# Antibody variants against a Trichococcus OB-fold protein

The target was a nucleic acid-binding OB-fold protein from Trichococcus.

Target sequence: MPSAVFPRRKQLTKRTCVRIMMLKDVTDMENGICLKGSVEKIKILKLEETPLIRFTLTVDKQEKQNCLIRAHSLDFLYQVTEGNAIVIYGRKNKRNQVVVQKYHVNQK

Starting antibody Fv: VH: QVQLQQSGPRLVRPSQTLSLTCAISGDSITGILAQWSWIRQSPSRGLEWLGRTFYYKKWNNYYAVSVKSRITVNPDTSRNQFTLQLNSVTPEDTALYYCARESLLSGGSSYQQYWGQGTLVTVSS VL: QSALTQPASVSGSPGQSITISCTGTSSNIGSYNAVSWYQQHPDKAPKVLLYDVSERASGVSSRFSGSKSGNTASLTISGLQAEDQADYHCSSGTTDNTLVFGGGTKLTVL

All structures and outcomes here are model predictions, untested by experiment.

## Light CDR1 and heavy CDR2

We begin with light Y32S, numbering each chain sequentially. This CDR1 tyrosine only grazed target T81 and E82. The mutant came out ahead in the prediction and became the incumbent, the design on which the next mutations were built. The serine made no lasting contact, but heavy G107 gained a backbone hydrogen bond with target V80. Any benefit was probably indirect, through a small shift in this particular pose.

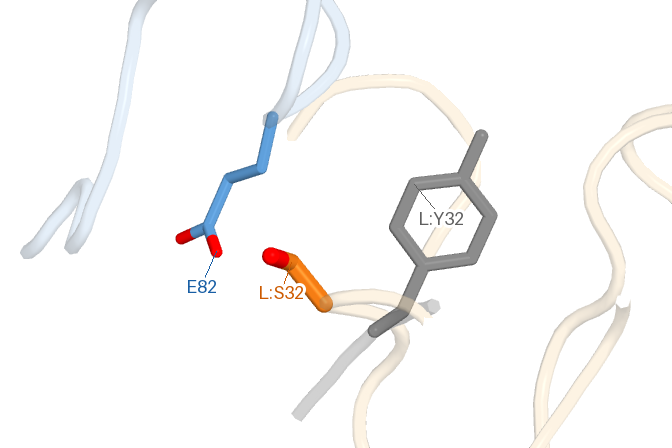
Light Y32S near target E82, with the old binder laid onto the new pose, the old side chain gray, the new one orange and the target blue. These views use one predicted model apiece and draw its polar contacts as dashes; a bond that most other predictions lack is treated as absent in the text.

Next came heavy Y56L/K57Y, in CDR2. Heavy Y56 hydrogen-bonded to target D75 and Q79 and rested against D75 and Y78, all in a helix, while heavy K57 only brushed D75 and Q79. The pair came out far behind in the prediction and was dropped. The antibody could no longer be placed reliably. Leucine cannot make the tyrosine's side-chain hydrogen bonds, a plausible cause, although neither mutation was tried alone.

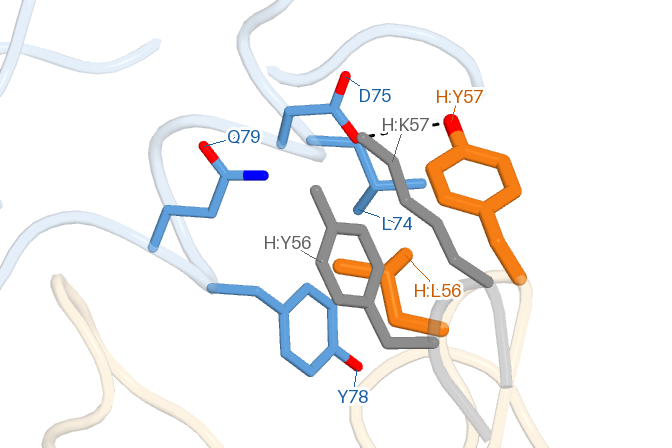
Heavy Y56L/K57Y with target L74, D75, Y78 and Q79.

## The heavy loops around the target helix

Heavy G107A added a methyl group in CDR3, where the glycine's backbone hydrogen-bonded to target T81 and to the backbones of L77 and V80. In the prediction, this mutant came out far ahead, and it took over as incumbent. Alanine kept those bonds and also nestled against target Q79 and V80. It likely filled a small space at the helix end, and may have steadied the loop too.

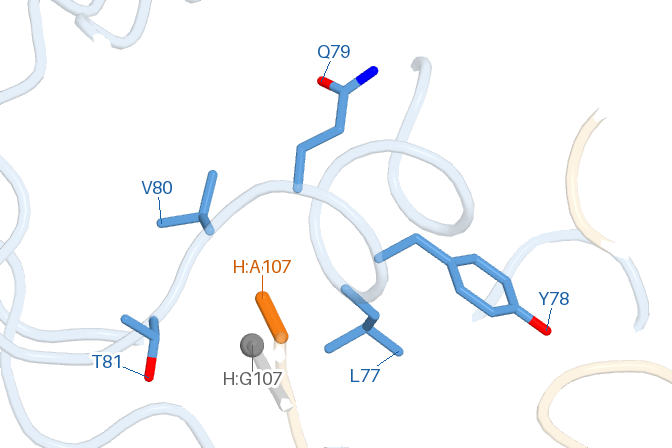
Heavy G107A with target L77, Y78, Q79, V80 and T81.

In CDR1, heavy L33K replaced a leucine that lay against target L47, L74, L77 and Y78, with a hydrogen bond from its backbone to Y78. It came out far behind the incumbent in the prediction. No dependable pose emerged, presumably because a charged side chain is costly to bury in so hydrophobic a patch.

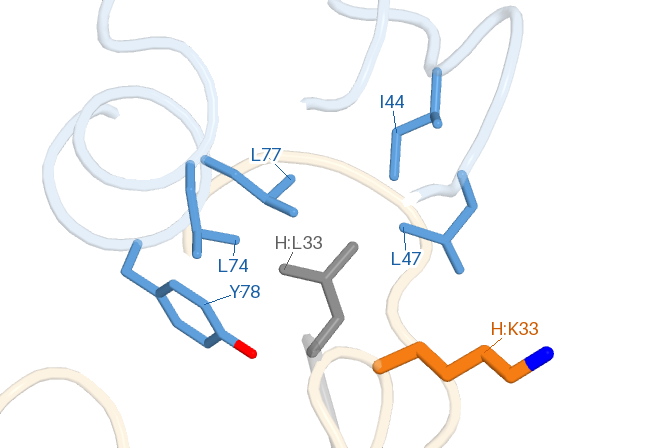
Heavy L33K with target I44, L47, L74, L77 and Y78.

Heavy Y56W/S106V altered CDR2 and CDR3 together. The tyrosine engaged target D75, Y78 and Q79, and the serine sat against target I42. The prediction put this mutant far behind, so the incumbent stayed. Its placement was too uncertain to read contacts from. Tryptophan is bulkier and lacks the tyrosine's hydroxyl, while branched valine might have crowded its loop; either could have been responsible.

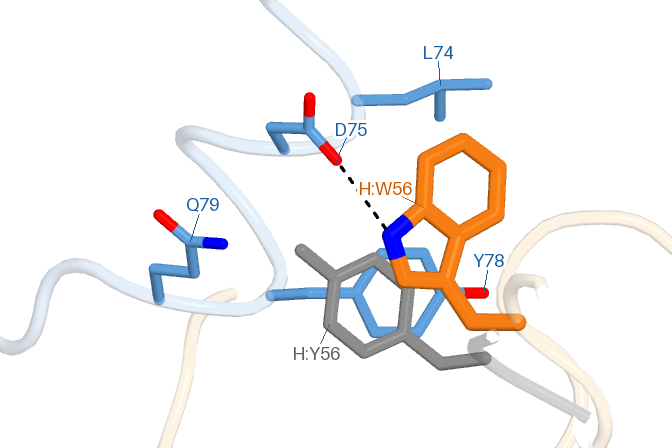
Heavy Y56W with target L74, D75, Y78 and Q79.

## Around target T81 and K43

Light S32Y put tyrosine back where the serine had no persistent partner. The mutant came out about level in the prediction, and serine was retained. The ring leaned on target T81, while heavy L104 lost its contact with target L77, perhaps an even trade. Serine's earlier advantage was no longer evident with heavy A107 present, which suggests that the preference here depended on the surrounding design.

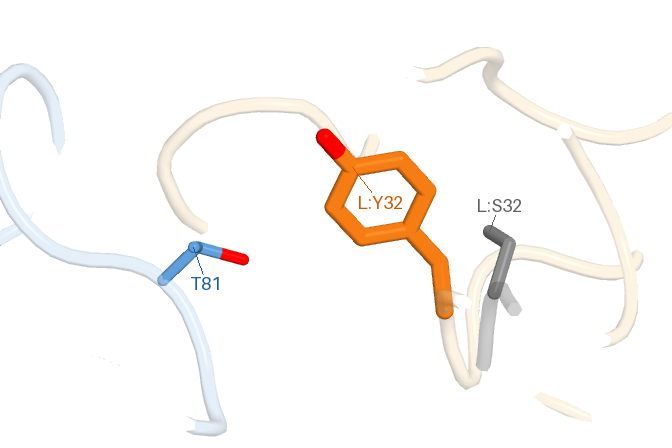
Light S32Y beside target T81.

Heavy S109L enlarged a CDR3 residue that only skimmed target T81. The prediction was essentially unchanged, and the mutation was left out. Leucine made the same glancing contact, so this position probably lay too near the rim for extra hydrophobic bulk to matter.

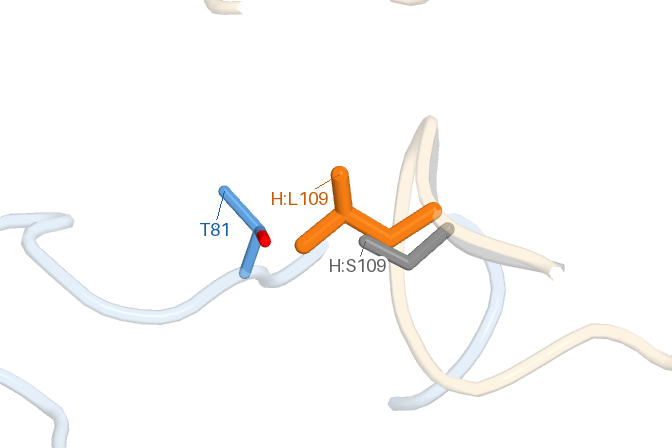
Heavy S109L beside target T81.

In light CDR2, E55Y replaced a glutamate that formed a salt bridge with K43 on a target strand. This one came out behind in the prediction and was set aside. Tyrosine lay against the lysine but could not pair with its charge, and heavy L104 lost touch with target L77. Packing was apparently a poor substitute for the salt bridge.

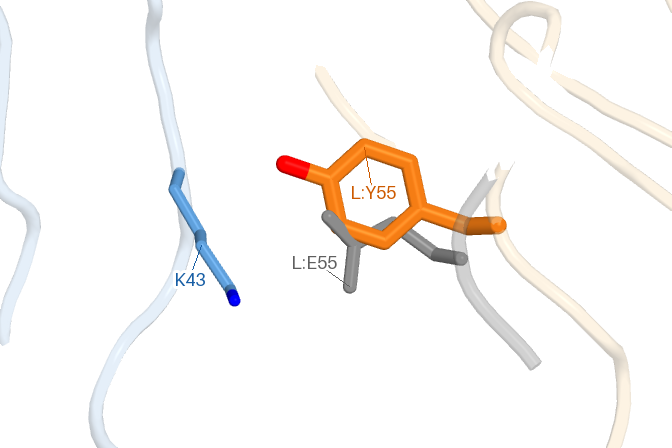
Light E55Y beside target K43.

## Heavy CDR3 and its neighbours

Heavy L105E changed a CDR3 leucine that made only faint contact with target I42 and L77. It came out far behind in the prediction, leaving the incumbent in place. The model found no convincing arrangement of the complex. The leucine's sparse contacts do not explain so large an effect, though it may have shaped the loop or sat in surroundings too nonpolar for a charge.

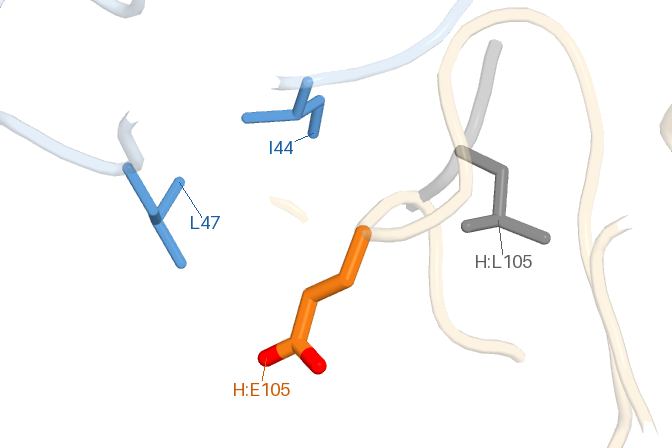
Heavy L105E with target I44 and L47.

Heavy F54M exchanged a CDR2 ring that rested on target Y78 for a flexible side chain. Mutant and incumbent came out roughly even in the prediction, and phenylalanine stayed. Methionine covered the same tyrosine, suggesting that hydrophobic contact mattered more here than an aromatic ring.

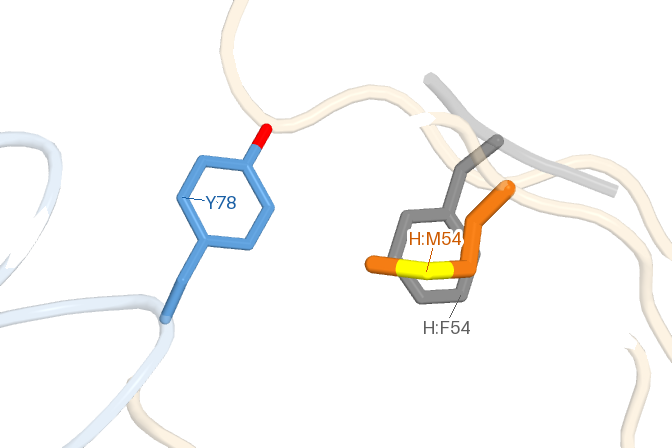
Heavy F54M beside target Y78.

With heavy S106R, a long, positive side chain replaced the serine lying against target I42. The mutant came out ahead in the prediction and became the incumbent. Arginine kept the I42 contact and reached E82, in a target loop, to form a salt bridge. Light N33 lost its hydrogen bond to that glutamate, but the new charge pair seems to have more than compensated.

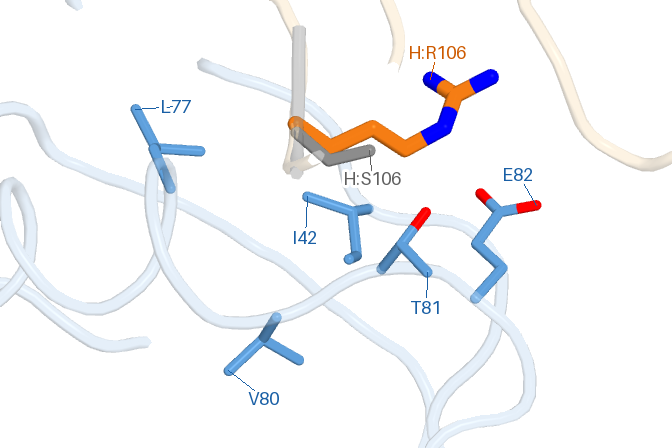
Heavy S106R with target I42, L77, V80, T81 and E82.

Heavy L105N put a neutral amide in place of the leucine, now in slight contact with target I42, I44 and L77. In the prediction it came out far behind, and leucine was kept. Asparagine still brushed I44 and L77, but heavy A107 lost its hydrogen bonds to target V80 and T81. Heavy Y56 traded its bond to target Q79 for contact with L74, and heavy K57 gained a salt bridge with target D75. Taken with the glutamate result, these shifts suggest that a nonpolar residue here helped hold CDR3 in position.

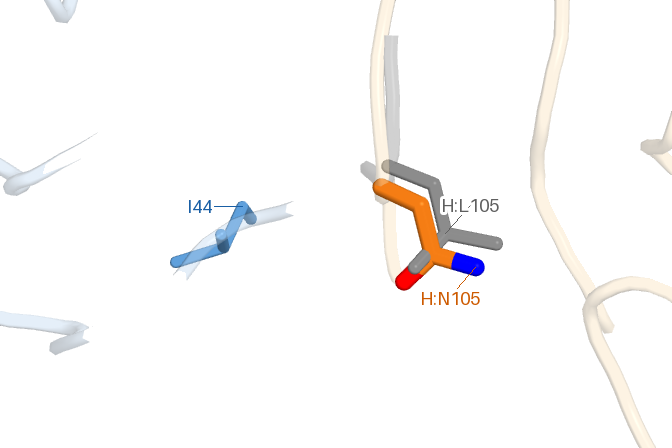
Heavy L105N beside target I44.

Heavy F54Y/A107G added a hydroxyl to the ring on target Y78 and trimmed the alanine, which touched target Q79, V80 and T81 and hydrogen-bonded to L77, V80 and T81. The pair came out far behind in the prediction and was discarded. Tyrosine still met Y78, but glycine kept only the backbone bonds to L77 and V80. Heavy Y56 lost its bond to target Q79 while gaining contacts with L74 and the D75 backbone; heavy K57 paired with D75, and heavy L33 left L74. Given the earlier effect of G107A alone, the missing methyl was the likelier cause, though F54Y may have contributed.

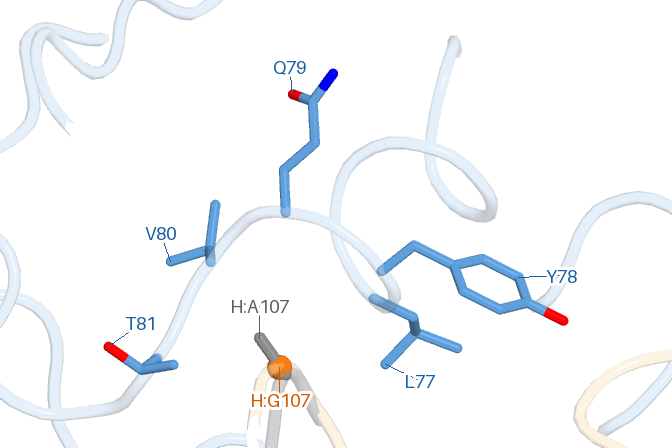
Heavy A107G with target L77, Y78, Q79, V80 and T81.

Heavy S103F/light S32Y replaced a serine on each chain with an aromatic residue. Heavy S103, in CDR3, had no regular contact with the target, while light S32 by now lay against target E82. This mutant came out ahead in the prediction, and both mutations were kept. Heavy F103 reached target I44 and L47, and light Y32 covered target E82 and G83, although heavy L33 lost its backbone hydrogen bond to target Y78. The phenylalanine's hydrophobic contacts are a tempting explanation, since light S32Y alone had been neutral. That comparison preceded heavy R106, however, so the credit cannot be firmly divided.

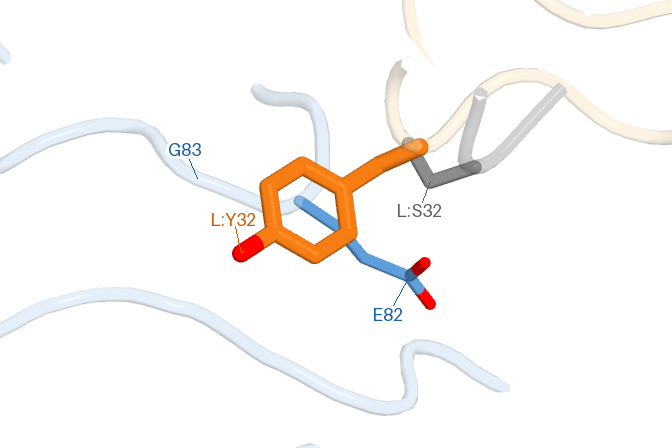
Light S32Y with target E82 and G83.

## The interface as a whole

That mutant was the best of the series. It came out far ahead of the start in the prediction, with a confidently modelled interface. Its net mutations were heavy S103F/S106R/G107A, the light chain having returned to its starting sequence.

Final design: VH: QVQLQQSGPRLVRPSQTLSLTCAISGDSITGILAQWSWIRQSPSRGLEWLGRTFYYKKWNNYYAVSVKSRITVNPDTSRNQFTLQLNSVTPEDTALYYCAREFLLRAGSSYQQYWGQGTLVTVSS VL: QSALTQPASVSGSPGQSITISCTGTSSNIGSYNAVSWYQQHPDKAPKVLLYDVSERASGVSSRFSGSKSGNTASLTISGLQAEDQADYHCSSGTTDNTLVFGGGTKLTVL

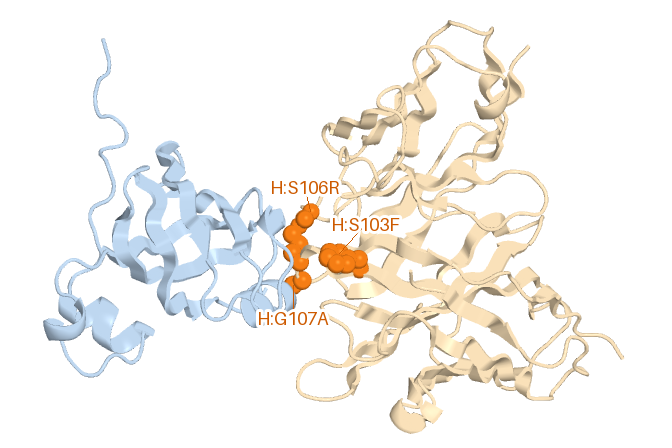
The final complex, with the target pale blue, the binder pale orange and the side chains that differ from the start as orange spheres.

So what does this target want from a binder? The predictions favored hydrophobic cover for target I44, L47, L74, L77 and Y78, supplied by heavy I32, L33, F54, F103 and L104, with methionine about as suitable at heavy 54. They favored alanine over glycine at heavy 107, where the backbone bonded to the target at the end of its helix, and keeping heavy Y56 for its hydrogen bonds to target D75 and Q79. Around that core they favored complementary charges: heavy R106 for target E82, and light E55 for target K43.

Heavy 109 tolerated leucine, and the choice at light 32 depended on context. The predictions argued against lysine at heavy 33, against giving up the charge at light 55, and against polar replacements for heavy L105, which mattered despite its scant contact with the target.